The target is a DUF4440 domain-containing protein from Bacillaceae: MDTDFAVLQNTFKKLEECLLQPEIRKSAEELDQLLADDFLEITSTGKRKDKRDCMDGLDIPEMKLSHFSIRILGEGIVQTIYTIQIFERKTLRSSIWRFDGLRWQMIFHQGTVAE

The starting binder is a 125-residue nanobody: QVQLQESGGGLVQAGGSLRLSCTTSGFTGNLNQISWFRQAPGEEREFVGAIRLVTGKTDYADSVKGRFTISRDNAKNTFYLQMNSLKTEDTAVYYCAALTLNFAETRDERHMAYWGQGTQVTVSS

The site spans target helix residues from V7 to L34, including the acidic E29 and E30, and a strand-and-loop segment from F99 to Q105. Numbering runs sequentially along each chain, not by an antibody scheme, and residues belong to the binder unless marked as the target's. All structures and binding changes are computed predictions, not measurements.

## Variant 1: A104→L

Problem: How does A104→L in CDR3 affect binding compared with the starting design?

Solution: It is predicted to underperform by a wide margin. A104 rests against target F99 and forms a backbone hydrogen bond with target L102. The variant has no reliable modelled pose, so crowding by the larger leucine is only an inference.

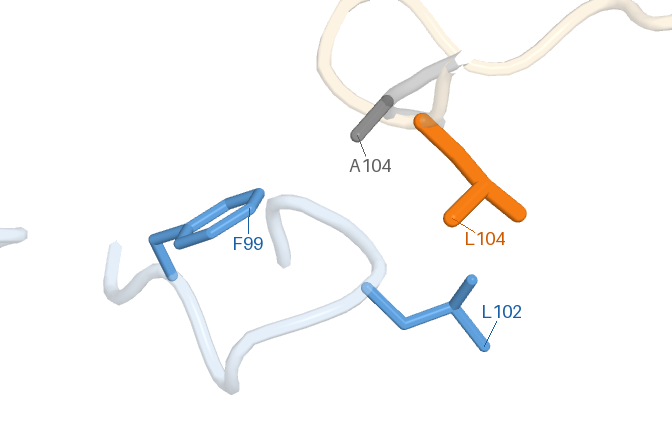
A104→L overlaid on the earlier pose near target F99 and L102, with the old side chain gray, the new one orange and target residues blue. Each close-up shows one of several predicted models, with close polar atoms joined by dashes; a bond that most other predictions lack is treated as absent in the text.

## Variant 2: F103→I

Problem: Would the CDR3 variant F103→I outcompete the starting design?

Solution: No, it is expected to lose badly. F103 lies against target Q33, L102 and R103. Branched isoleucine may be a poor replacement for that flat ring, though its own placement is uncertain.

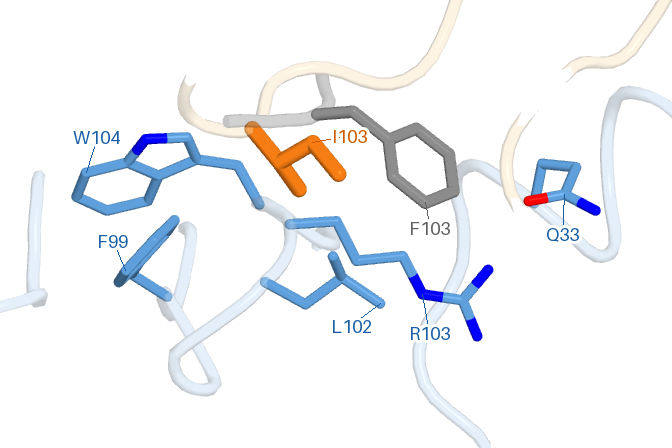
F103→I overlaid on the earlier pose near target Q33, L102 and R103.

## Variant 3: L101→M

Problem: Does L101→M in CDR3 make the binder less effective?

Solution: Yes, predicted binding is weaker. L101 touches target K14 and L15. Methionine is also hydrophobic but more flexible and may fit less snugly; no dependable structure confirms this.

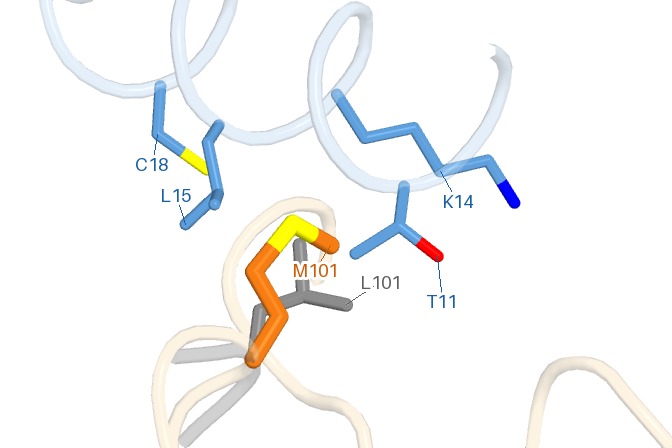
L101→M beside target T11, K14, L15 and C18.

## Variant 4: A104→N

Problem: Would A104→N hurt the binder's grip?

Solution: Yes, it is predicted to weaken binding. The new contacts are unresolved, but both leucine and polar asparagine trail alanine, suggesting limited room beside target F99.

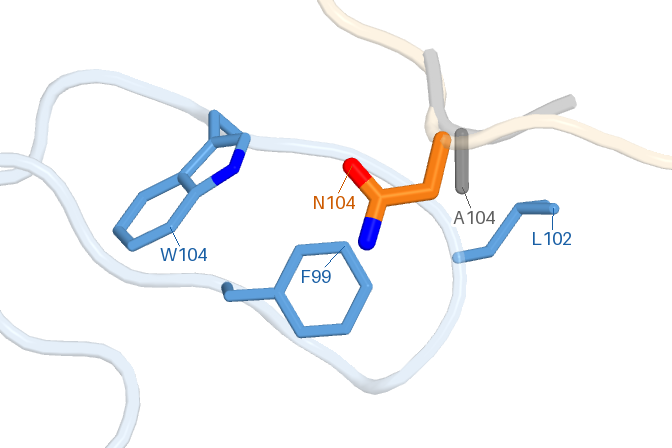
A104→N beside target F99, L102 and W104.

## Variant 5: N102→Y

Problem: A colleague thinks N102→Y in CDR3 binds more poorly than the starting design. Do the predictions agree?

Solution: Yes, computed binding falls. N102 nestles against target L15, L34 and W104, hydrogen bonds to the backbone of target Q33 and W104, and also pairs backbones with the latter. Tyrosine probably cannot reproduce the amide's bonds, although this variant's pose is uncertain.

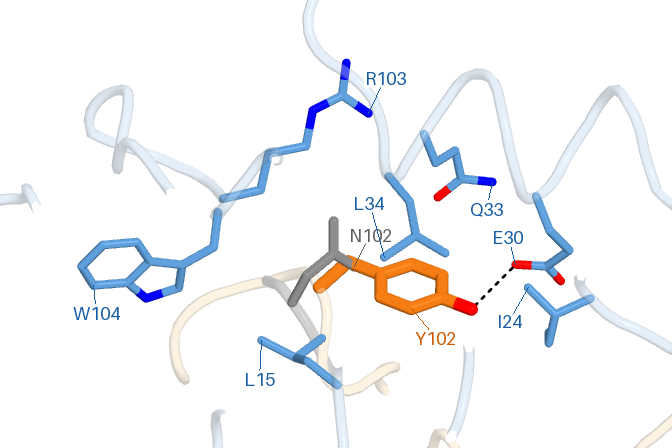
N102→Y among target L15, Q33, L34 and W104.

## Variant 6: N102→M

Problem: How does N102→M compare with the starting design?

Solution: It is predicted to perform far worse. No trustworthy pose emerges, but methionine lacks the amide that bonds to the backbone of target Q33 and W104, a plausible cause.

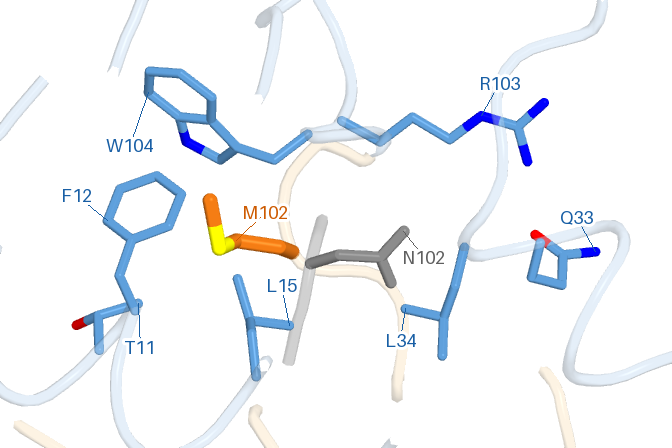
N102→M overlaid on the earlier pose near target L15, Q33, L34 and W104.

## Variant 7: F103→Y

Problem: Would F103→Y outcompete the starting design?

Solution: Yes, it is predicted to, and it becomes the best design so far. Tyrosine keeps the ring against target L102 and R103 and adds hydrogen bonds to target Q33 and R103. Its hydroxyl seems to suit these polar neighbours. Elsewhere, F27 gains contact with target C18, and L101 with target T11. Y103 is carried forward.

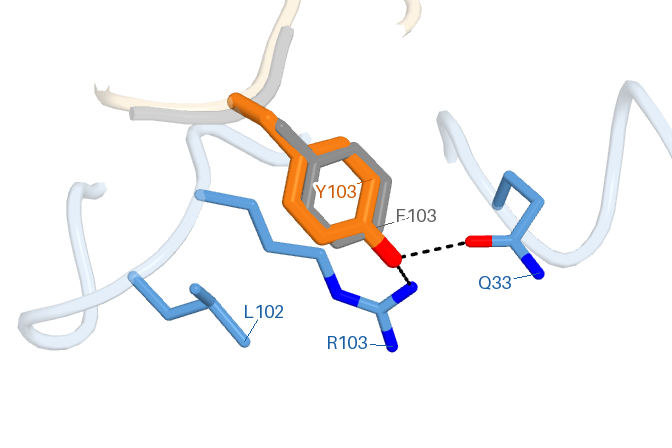
F103→Y beside target Q33, L102 and R103.

## Variant 8: N102→L

Problem: Does N102→L make the best design so far less effective?

Solution: Yes, modelled binding declines. Leucine touches target L15, Q33, L34 and W104 and keeps the backbone pairing, but the side-chain hydrogen bonds disappear. N30 gains contact with target C18, while A104 loses its hold on target F99 and L102. Hydrophobic contact apparently cannot replace the amide's bonds.

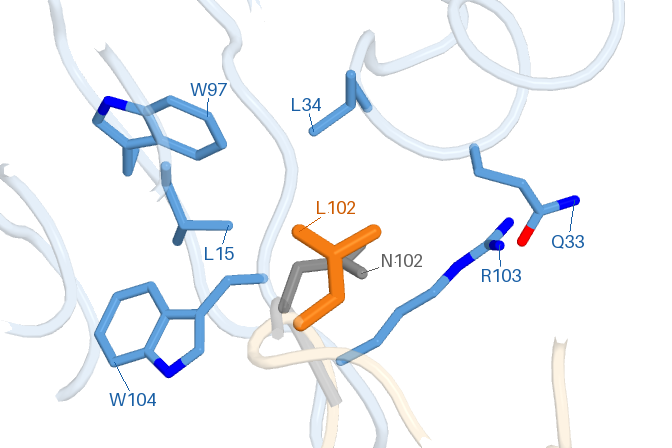
N102→L among target L15, Q33, L34 and W104.

## Variant 9: L101→E

Problem: Would L101→E loosen the grip of the best design so far?

Solution: Yes, a large loss is predicted. L101 now lies against target T11, K14 and L15. Glutamate's placement is unknown, but partly burying a charge may cost more than any attraction to the lysine repays.

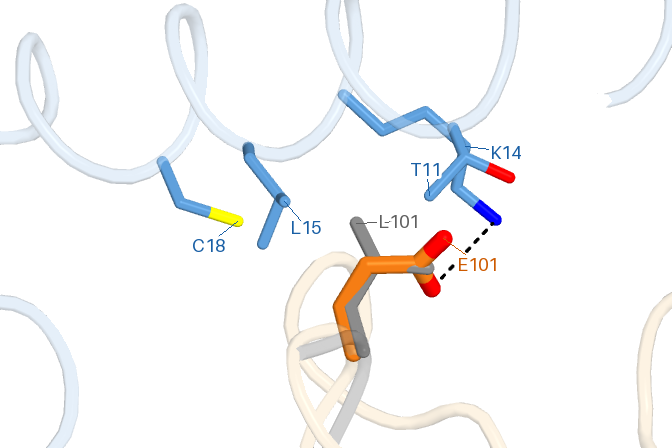
L101→E beside target T11, K14 and L15.

## Variant 10: N102→D

Problem: Is a colleague right that N102→D binds more poorly than the best design so far?

Solution: Yes, predicted binding is much poorer. Aspartate has asparagine's shape but cannot donate side-chain hydrogen bonds, and would bring charge near target L15, L34 and W104. Without a reliable pose, this explanation remains an inference.

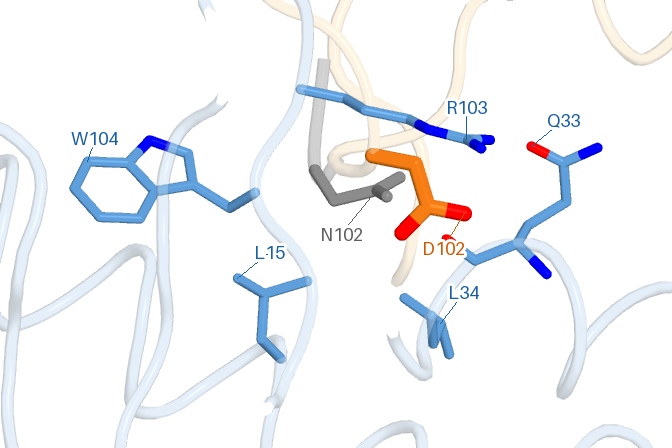
N102→D overlaid on the earlier pose near target L15, Q33, L34 and W104.

## Variant 11: N102→Y with Y103

Problem: With Y103 present, how does N102→Y compare with the best design so far?

Solution: It is expected to underperform. Y102 touches target L15, E30, Q33 and L34, hydrogen bonds to that glutamate and retains the backbone pairing with target W104. F27 trades target C18 for E23, T55 reaches target V7, and L101 leaves target T11. The new contacts seem not to offset the lost amide bonds.

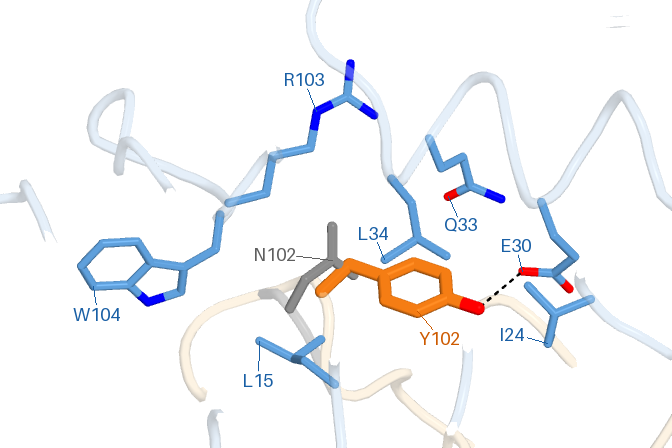
N102→Y among target L15, E30, Q33, L34 and W104.

## Variant 12: Y103→E

Problem: Would Y103→E outcompete the best design so far?

Solution: No, it is predicted to fall far behind. Glutamate could in principle pair with target R103, but no convincing pose appears. Losing the ring against target L102 and R103 probably matters more.

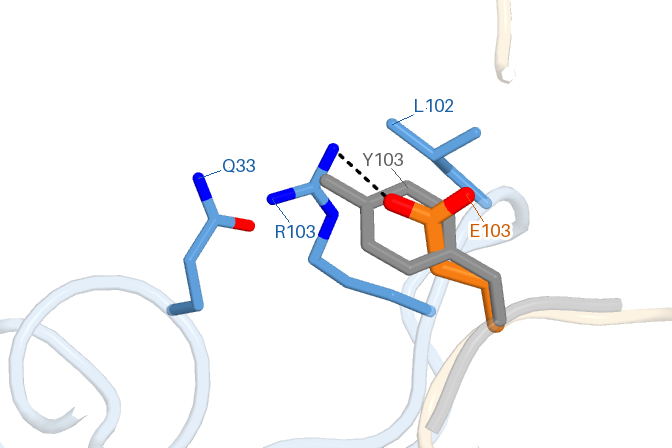
Y103→E beside target Q33, L102 and R103.

## Variant 13: Y103→N

Problem: Does Y103→N render the best design so far less effective?

Solution: Yes, computed binding drops sharply. Asparagine's contacts are uncertain. It can form hydrogen bonds, but probably lacks tyrosine's reach toward target Q33 and R103, as well as its broad face.

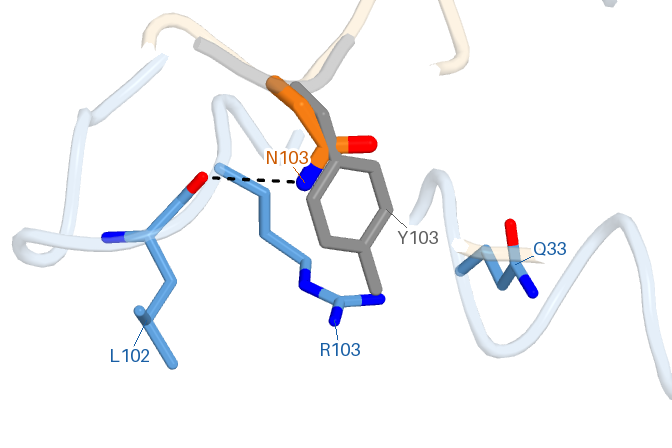
Y103→N beside target Q33, L102 and R103.

## Variant 14: Y103→V

Problem: Would Y103→V hurt the grip of the best design so far?

Solution: Yes, expected binding is far weaker. Valine offers neither a ring for target L102 nor a hydroxyl for target Q33 and R103. Its pose is unsettled, but the result echoes isoleucine's: hydrophobicity alone seems insufficient.

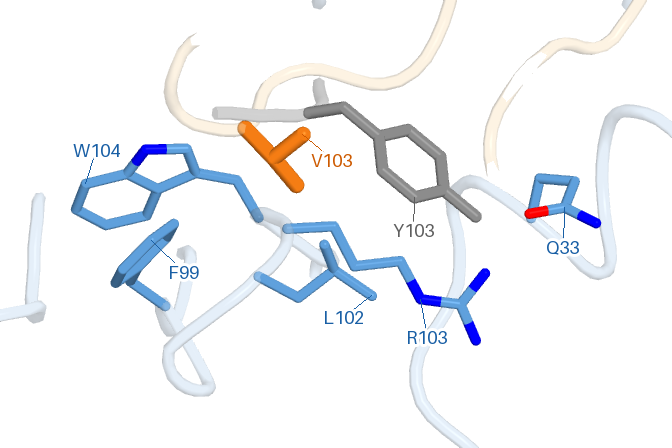
Y103→V overlaid on the earlier pose near target Q33, L102 and R103.

## Variant 15: V54→D

Problem: A colleague suspects that V54→D in CDR2 binds more poorly than the best design so far. Is that so?

Solution: No, it is predicted to bind more strongly and becomes the best design so far. V54 only grazes target V7 and K14, whereas D54 settles against target V7. Negative charge near target K14 might help, but no salt bridge appears, and the contacts do not fully explain the gain. D54 is carried forward with Y103.

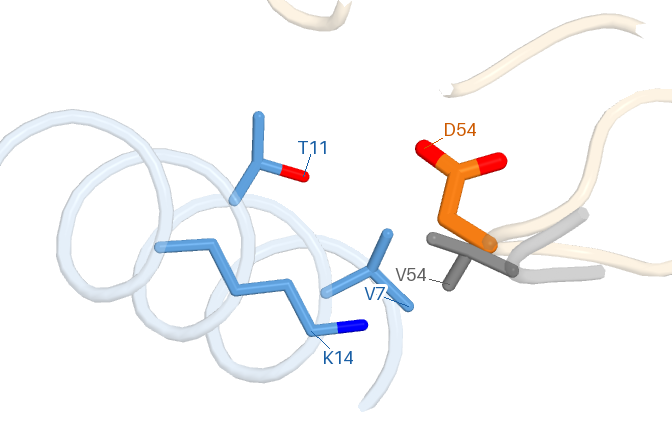
V54→D beside target V7, T11 and K14.

## Variant 16: T100→R

Problem: How does T100→R in CDR3 compare with the best design so far?

Solution: It is predicted to outperform it greatly, and R100 is carried forward. T100 makes no lasting target contact, while arginine forms salt bridges with target E29 and E30 and leans on target Q33. Its length and positive charge likely let it engage this acidic patch. F27 also exchanges target C18 for E23.

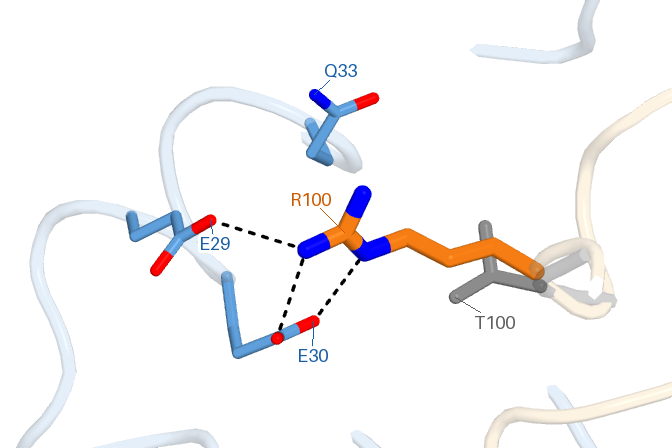
T100→R beside target E29, E30 and Q33.

## Variant 17: N102→L with D54, R100 and Y103

Problem: In this background, would N102→L outcompete the best design so far?

Solution: No, it is predicted to lose. Leucine contacts target Q33, L34 and R103 and keeps the backbone pairing with target W104. It gives up packing against target L15 and W104, along with the amide's hydrogen bonds, which apparently still matter.

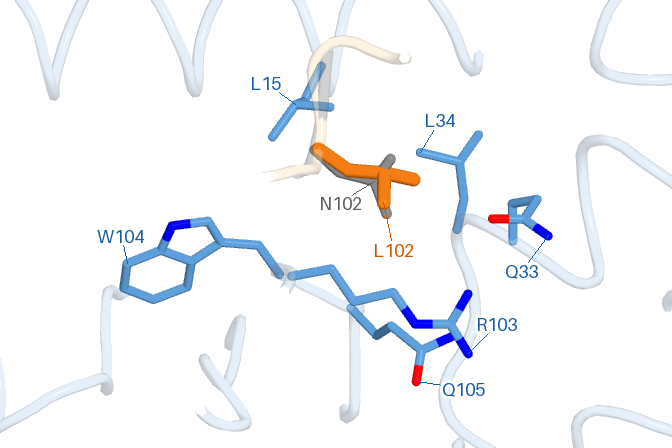
N102→L among target L15, Q33, L34, R103 and W104.

## What this target wants

The best design overall combines V54→D, T100→R and F103→Y, and is predicted to bind far better than the start: QVQLQESGGGLVQAGGSLRLSCTTSGFTGNLNQISWFRQAPGEEREFVGAIRLDTGKTDYADSVKGRFTISRDNAKNTFYLQMNSLKTEDTAVYYCAALRLNYAETRDERHMAYWGQGTQVTVSS

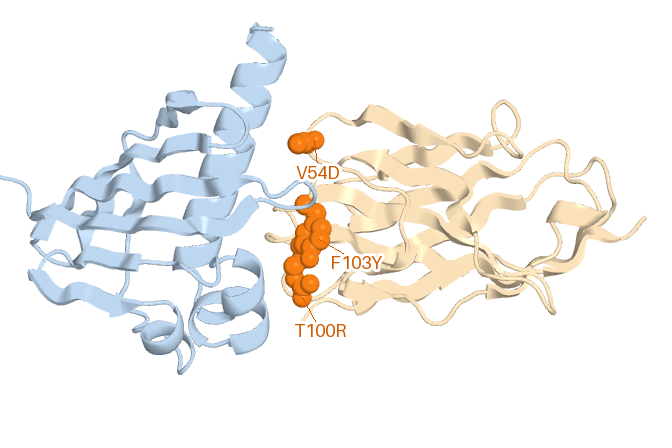
The final complex, with the target pale blue, the binder pale orange and side chains that differ from the start as orange spheres.

The predictions favor an interface carried by CDR3 positions 100 to 104. They prefer a long, positive arginine at 100 for target E29 and E30, and leucine at 101 against target K14 and L15. At 102 they favor asparagine, whose amide bonds to the target backbone. Position 103 does best with an aromatic ring, especially tyrosine bonding to target Q33 and R103, and 104 with small alanine beside target F99.

Around this core, aspartate is favored over valine at 54. In the confidently modelled final complex, F27 meets target Q21, E23 and I24, N30 and Y114 hydrogen bond to target E30, and H111 touches target L102, though no variant tests these positions.

The predictions argue against methionine or glutamate at 101, hydrophobic, aromatic or acidic replacements at 102, removing the ring at 103, and enlarging 104.